Tuning an antibody Fv against dihydroneopterin aldolase

A helix glutamate, ringed by antibody side chains, is the landmark of this site on dihydroneopterin aldolase from Pseudomonadota. Nothing here is lab-measured: both the structures and the outcomes are computed.

Target: MNPSILLAFAALRPELARRARLLSLRGLTLPVRIGVHDFERRGPQRLRIDVDVCVDLAQAHARQDRLDATFDYDAIRDAIRALAVERHFELQETLGDAILAWLMAQPGVLAARVRTEKPDVYPDCDAVGVERLAFAEP

Starting Fv: VH: EVQLQQSGAELVKAGASVKLSCPASGLDFTYHNTHWVKQRPEQGLEWIGRIDPKYGEAKFDPKFQGKATITADTSSNTAYLQLSSLTSEDTAVYYCARPELLFLDYWGQGTTLTVSS VL: DIQMTQSSSSFSVSLGDRVTITCKATEDISGIVAWYQQKPGSAPRLLISGASNLETGVPSRFSGSGSGKDYTLSITSLQTEDVATYYCQQRKGEHVTFGGGTKLEIK

The predicted pose of the binder on its target:
Amino acid sequence: MNPSILLAFAALRPELARRARLLSLRGLTLPVRIGVHDFERRGPQRLRIDVDVCVDLAQAHARQDRLDATFDYDAIRDAIRALAVERHFELQETLGDAILAWLMAQPGVLAARVRTEKPDVYPDCDAVGVERLAFAEP
Amino acid sequence: EVQLQQSGAELVKAGASVKLSCPASGLDFTYHNTHWVKQRPEQGLEWIGRIDPKYGEAKFDPKFQGKATITADTSSNTAYLQLSSLTSEDTAVYYCARPELLFLDYWGQGTTLTVSS
Amino acid sequence: DIQMTQSSSSFSVSLGDRVTITCKATEDISGIVAWYQQKPGSAPRLLISGASNLETGVPSRFSGSGSGKDYTLSITSLQTEDVATYYCQQRKGEHVTFGGGTKLEIK
């Protein structure tokens, strides 16, 4: 059972339940050149990425029904794809930090979560994953 | 501090080739792509391409396919731009640049290439 | 490939003016756009990333906005040091492309 991510954010920052809309991108799977082992250095491997972003409702509502929406899931997906090819990462946490840095720099973002998983590393594991949260300073 | 210290000005005859260099310092060279940008006199910026220095993989704007070759040497932390079959249209300033995340935060000072007949 | 068009190649401006420079993409670029400033004899300088995020050290009189295909760079109360050429750039596509540039000139 997976609890609501917005409720998890609100447990740490209660005002988010009223102030924020949650934008989620789940299971984005990309061929990424990542890792420190010799077998990982020979070519890309699948990396599965989950992102959750709390966006300030006040800023979003100021743009009601306009084409210039502040932030949406297409923007998240396109940015992650661009980051994955623009820089090499040896560790999952470094890629996750780069994604978080980009997300937290976007206007109206109050909090974000990034999880990455390598599903193909071990035959007896479902995946090897790293997860991080970030909050905008009050 | 990231620095991109480009090679000096070049004067080269039409029909020849030239290889421009962009040594980098202040960061691990292999973790970031290096981009090349052309600017003809009194003209705008044109993206030539970029290289992934860890894997030696380059991508090019279609306009520069066959004209430009981009390589990297990880032992010297240097990216290279080679231009072949030079014409007067190749007379320009050539910049190398490096992103921090998505956009080109760091730029070299530019190398002026002049192609003489 | 995604092309970027800056409809004006130059503007005649006065100090203190509000200046708006526009850039249009041939397809939706999801805010994956930057603005650069270039002064004669110098390399370009990144001003704005992600459509609206001011880079460190960029004066607050600069701002960026837009979505979809249409993006703008605004300068409030133009200063002498703002006289330069401004380029937009996208990188959502496989290939990076720049706009043609907009040069600011004093009247």

Numbering runs sequentially along each chain, and that glutamate is target E86. Antibody residues are labelled heavy or light. Each design is compared with the template, the best sequence so far.

First comes heavy N33→K/Y55→Q. Heavy N33 in CDR-H1 hydrogen-bonds to the backbone of target V85 and E86, while heavy Y55 in CDR-H2 rests on target R33 and H88. The model says the pair greatly weakens the interface. No reliable pose emerges. Lysine may be too long for those backbone bonds, but the lost aromatic ring could matter too.

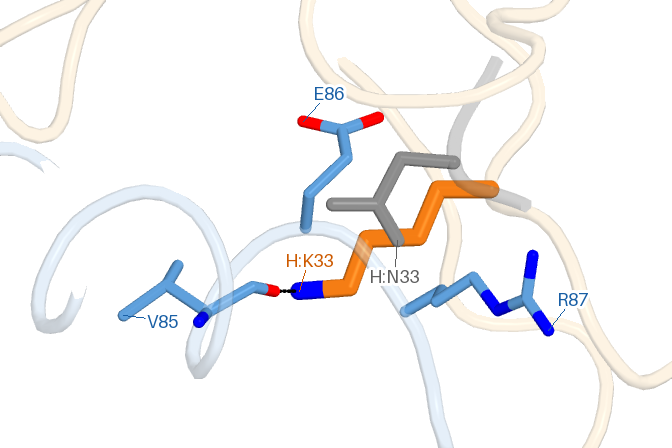
Heavy N33→K by target V85, E86 and R87, with the old side chain gray, the new orange and the target blue. Only one of the repeated predictions is pictured each time, with dashes for its possible hydrogen bonds; the text goes by what most predictions agree on, which may be fewer bonds.

Next is heavy P99→V with light I32→S. The CDR-H3 proline touches target E86, and the CDR-L1 isoleucine touches target D78. This variant's predicted grip is looser. Valine still meets E86 and serine hydrogen-bonds to target W102, but the pose shifts, perhaps because the smaller serine no longer braces against D78.

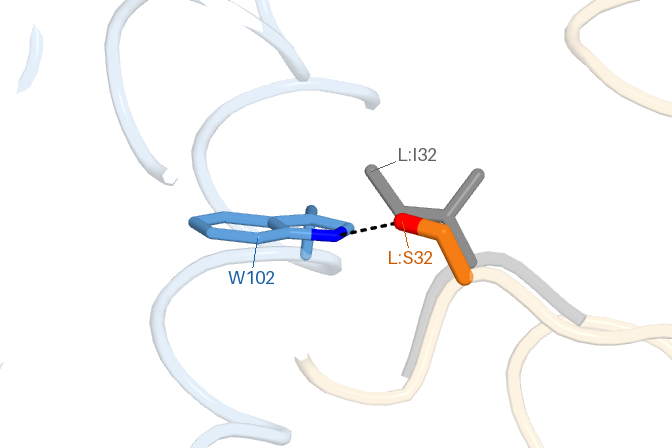
Light I32→S near target W102, with the old binder overlaid on the new pose.

In heavy H32→E/light R91→A, the histidine lies against target R87 and the CDR-L3 arginine salt-bridges target E86. Introducing both decreases predicted affinity. The glutamate gains a salt bridge to R87, but alanine only grazes target A82, and heavy H35 loses its bond to E86. Stripping partners from E86 plausibly outweighs the gain.

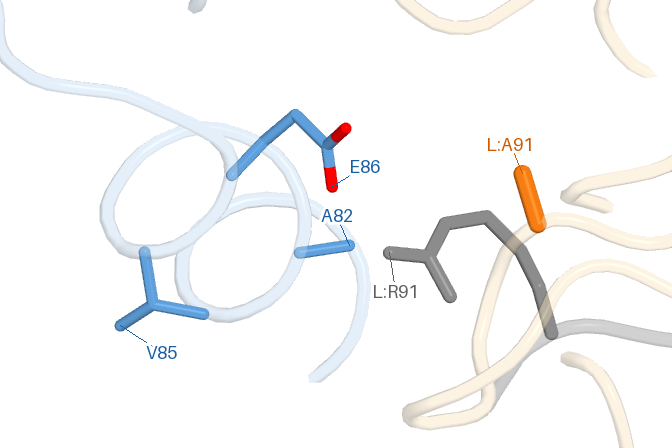
Light R91→A beside target A82, V85 and E86.

Heavy L102→Y/light G50→A changes a CDR-H3 leucine covering target A82, L83 and W102, and a CDR-L2 glycine brushing target Q106. My read of the prediction: probably no real difference. Tyrosine keeps A82 and L83, and alanine just reaches W102, so the patch seems to accept a larger residue. The template stays.

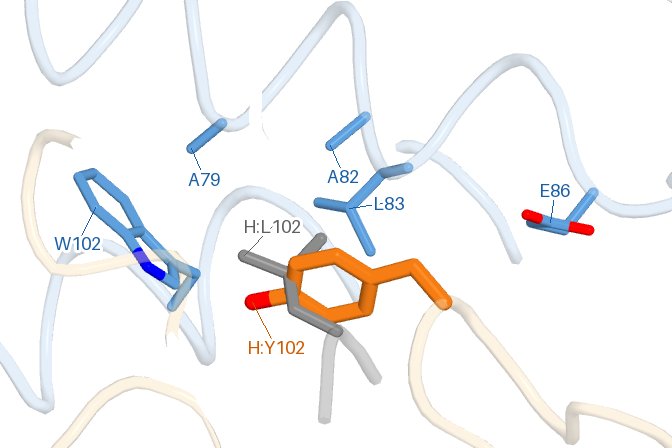
Heavy L102→Y among target A79, A82, L83, E86 and W102.

Light S30→D/R91→E replaces a serine hydrogen-bonded to target D78 and the arginine paired with target E86. Bottom line from the model: much poorer binding. There is no dependable pose to inspect, but each mutation puts an acid where the template faces an acid, so repulsion is a likely cause.

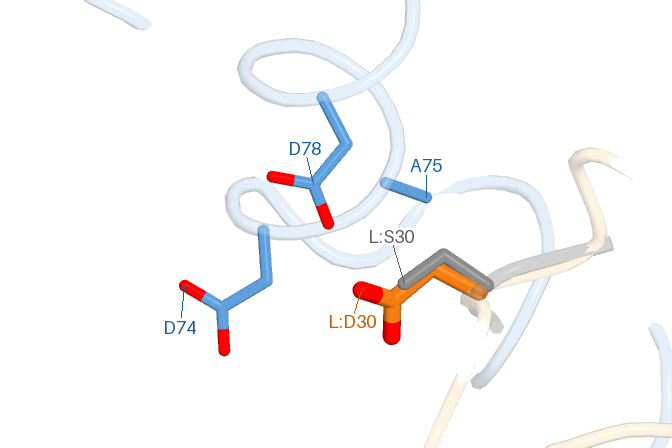
Light S30→D near target D74, A75 and D78.

Heavy Y31→N/light S30→T alters that same serine and a tyrosine that touches target H88 and hydrogen-bonds to target E90. The model says this strengthens the interface, and it becomes the template. Asparagine keeps the E90 bond and adds a backbone-to-backbone bond with H88, while threonine keeps the D78 bond. Heavy D52 also gains a salt bridge to target R33. The smaller residue at heavy 31 may let its loop sit closer, though either mutation could be responsible.

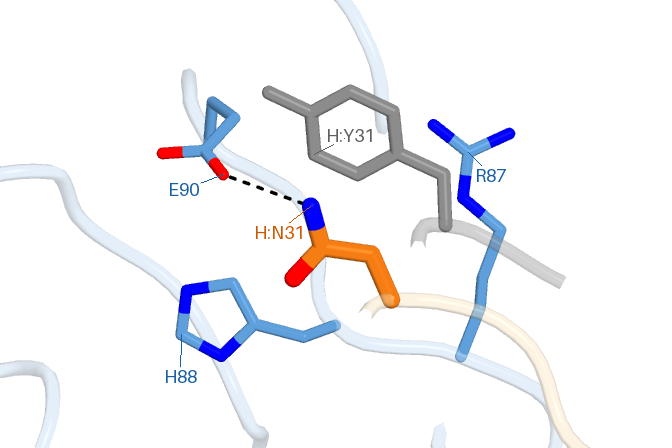
Heavy Y31→N alongside target R87, H88 and E90.

With light S52→G/R91→T, the serine only skims target P107, while the arginine contacts target A82 and E86. The modelled grip is looser than before. Glycine makes no lasting contact, and threonine hardly reaches either of the arginine's partners. Losing the E86 salt bridge again looks like the cost.

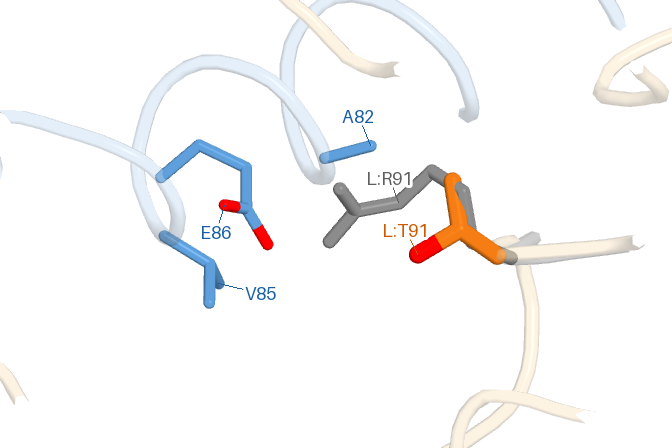
Light R91→T facing target A82, V85 and E86.

Heavy L102→I/light N53→V swaps the leucine on target A82, L83 and W102 and a CDR-L2 asparagine on target A105. Introducing these increases predicted affinity, so both carry forward. Isoleucine keeps A82 and L83, valine keeps A105, and light R91 now packs against E86 as well. Compact nonpolar side chains may suit these greasy helix surfaces, but the contacts don't clearly explain the gain.

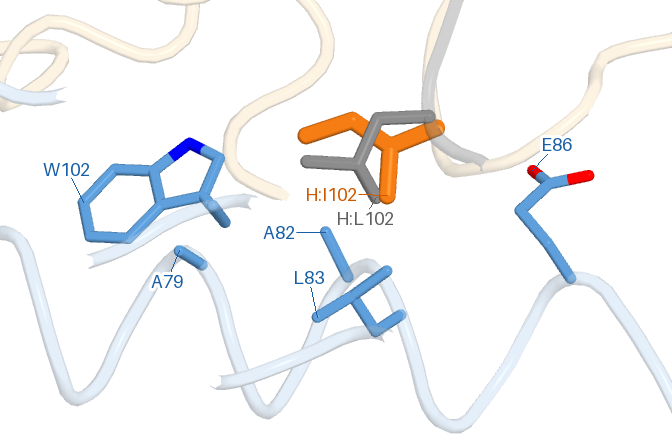
Heavy L102→I with target A79, A82, L83, E86 and W102.

Heavy I102→T/light V53→T makes both more polar, at the spots touching target A82, L83 and A105. My read of the model: probably little change, so the template stands. The heavy threonine gives up L83 but hydrogen-bonds to the A82 backbone, and the light one loses steady contact. The new bond may offset the lost packing.

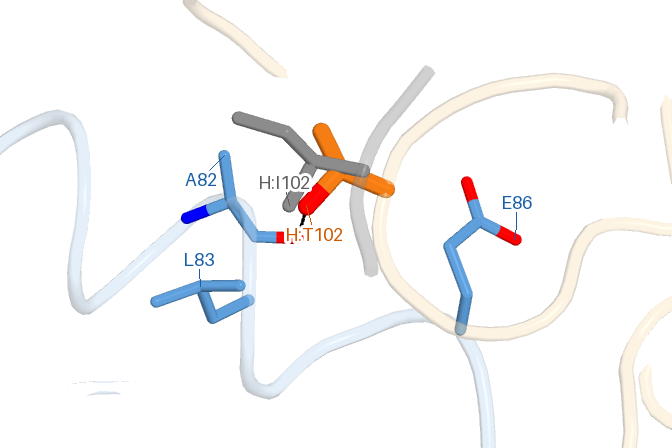
Heavy I102→T next to target A82, L83 and E86.

In heavy H32→N/K54→Y, the histidine sits on target R87, and the CDR-H2 lysine touches target H88 and salt-bridges target E90. Bottom line: predicted binding is essentially unaffected, and neither is kept. Asparagine only brushes E86 and R87. Tyrosine retains H88 and hydrogen-bonds to target R41, apparently a fair trade for the salt bridge.

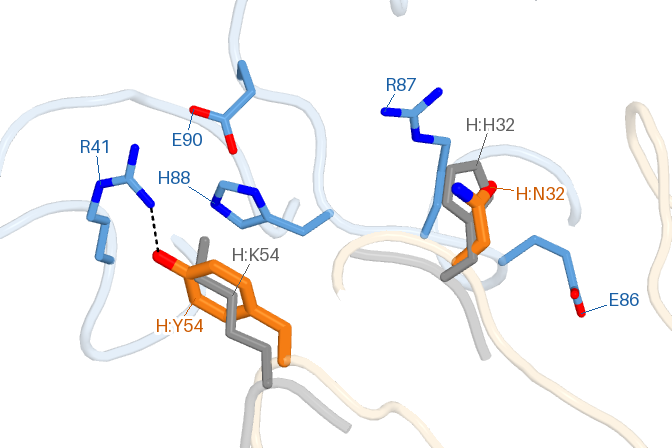
Heavy K54→Y and H32→N around target R41, E86, R87, H88 and E90.

Heavy D52→Y/light E94→I replaces the CDR-H2 aspartate paired with target R33 and a CDR-L3 glutamate lying on target V85. The model says this badly weakens the interface. Tyrosine spreads over target R33, R87 and H88, even bonding to the H88 backbone, while isoleucine finds no stable partner. The added packing seemingly cannot replace the charge pair and the V85 contact.

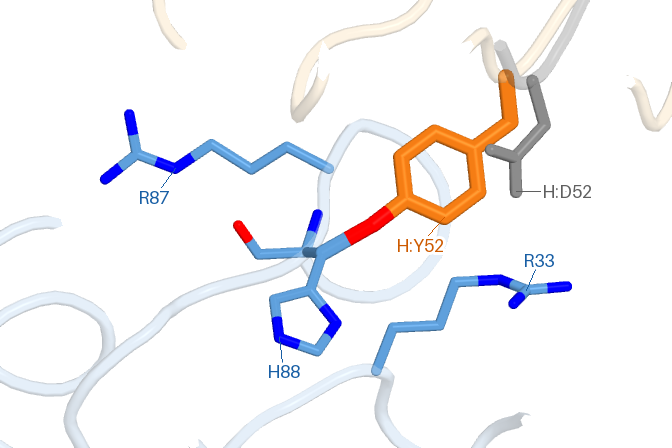
Heavy D52→Y against target R33, R87 and H88.

Light V53→H/K92→H changes the valine on target A105 and a CDR-L3 lysine on target D78. This variant's computed grip is looser. Light H53 still touches A105 and bonds to its backbone, but light H92 and I32 both lose D78. A shorter, mostly neutral histidine is probably a poor substitute for lysine beside that acid.

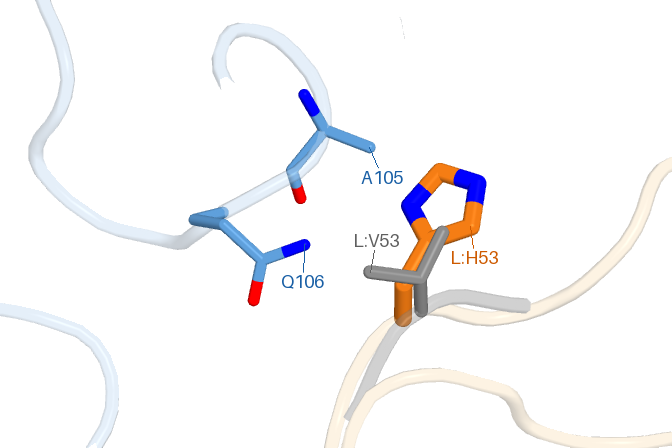
Light V53→H by target A105 and Q106.

Heavy K54→Y/P99→A revisits the lysine on target H88 and E90 and the proline on target E86. Introducing them leaves predicted affinity about unchanged, so the template holds. Tyrosine again reaches target R41 and H88, and alanine still touches E86. Both positions appear to have some latitude.

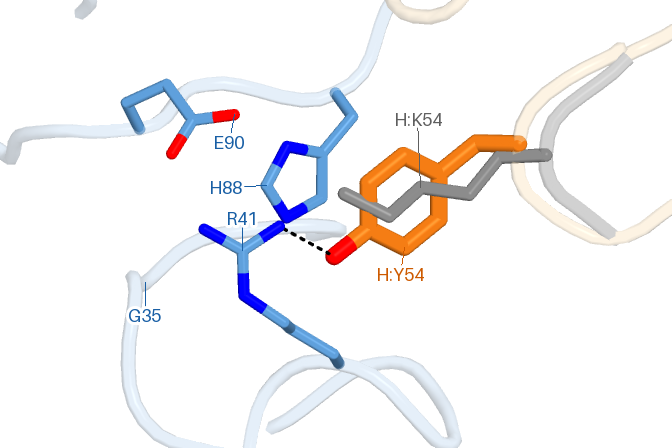
Heavy K54→Y amid target G35, R41, H88 and E90.

Heavy N31→T/light E94→P alters the asparagine bonded to target H88 and E90 and the glutamate on target V85. My read of the prediction: probably a loss in affinity. Threonine keeps only the backbone bond to H88, proline has no lasting contact, and heavy D52 loses its bridge to target R33. Threonine may be too short to reach E90, though the proline could share the blame.

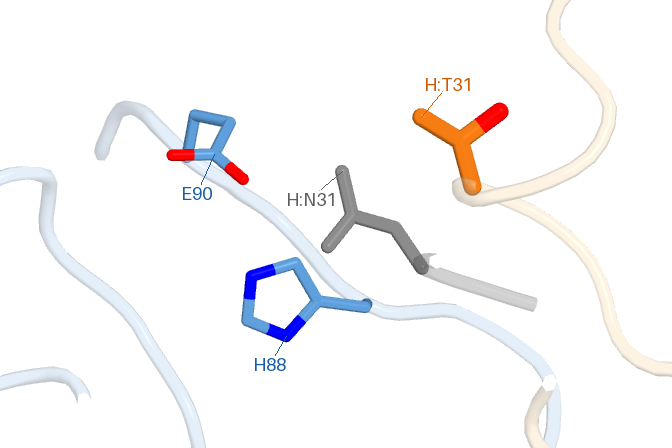
Heavy N31→T near target H88 and E90.

The best design overall carries heavy Y31→N/L102→I and light S30→T/N53→V. Its predicted binding is far better than the start's, although the modelled interface is only moderately confident.

Final Fv: VH: EVQLQQSGAELVKAGASVKLSCPASGLDFTNHNTHWVKQRPEQGLEWIGRIDPKYGEAKFDPKFQGKATITADTSSNTAYLQLSSLTSEDTAVYYCARPELIFLDYWGQGTTLTVSS VL: DIQMTQSSSSFSVSLGDRVTITCKATEDITGIVAWYQQKPGSAPRLLISGASVLETGVPSRFSGSGSGKDYTLSITSLQTEDVATYYCQQRKGEHVTFGGGTKLEIK

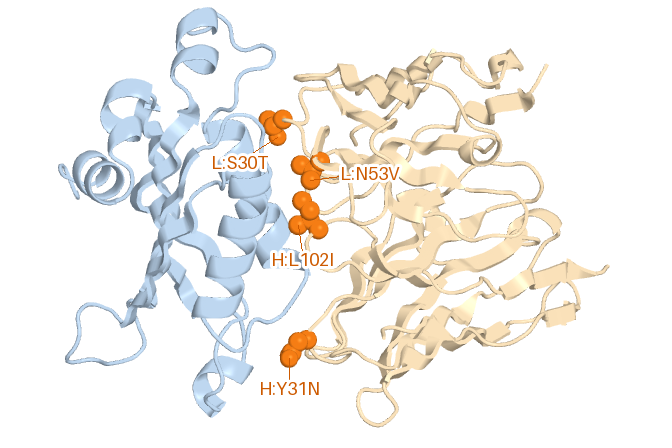
The whole final complex, target pale blue and binder pale orange, with side chains changed from the start as orange spheres.

Mutations always came in pairs, so each position's role is inferred. The predictions favor surrounding target E86 with arginine at light 91 and the hydrogen-bonding heavy N33 and H35. They favor asparagine at heavy 31 for target H88 and E90, aspartate at heavy 52 for target R33, and light T30, I32 and K92 around target D78. Nonpolar heavy L101 and I102 cover the target A82/L83 patch, light V53 meets target A105, and light E94 rests on target V85. Heavy 54 accepts lysine or tyrosine, and heavy 102 is fairly forgiving. The predictions argue against acids facing D78 or E86, shortening light R91, and trading heavy D52 for bulk.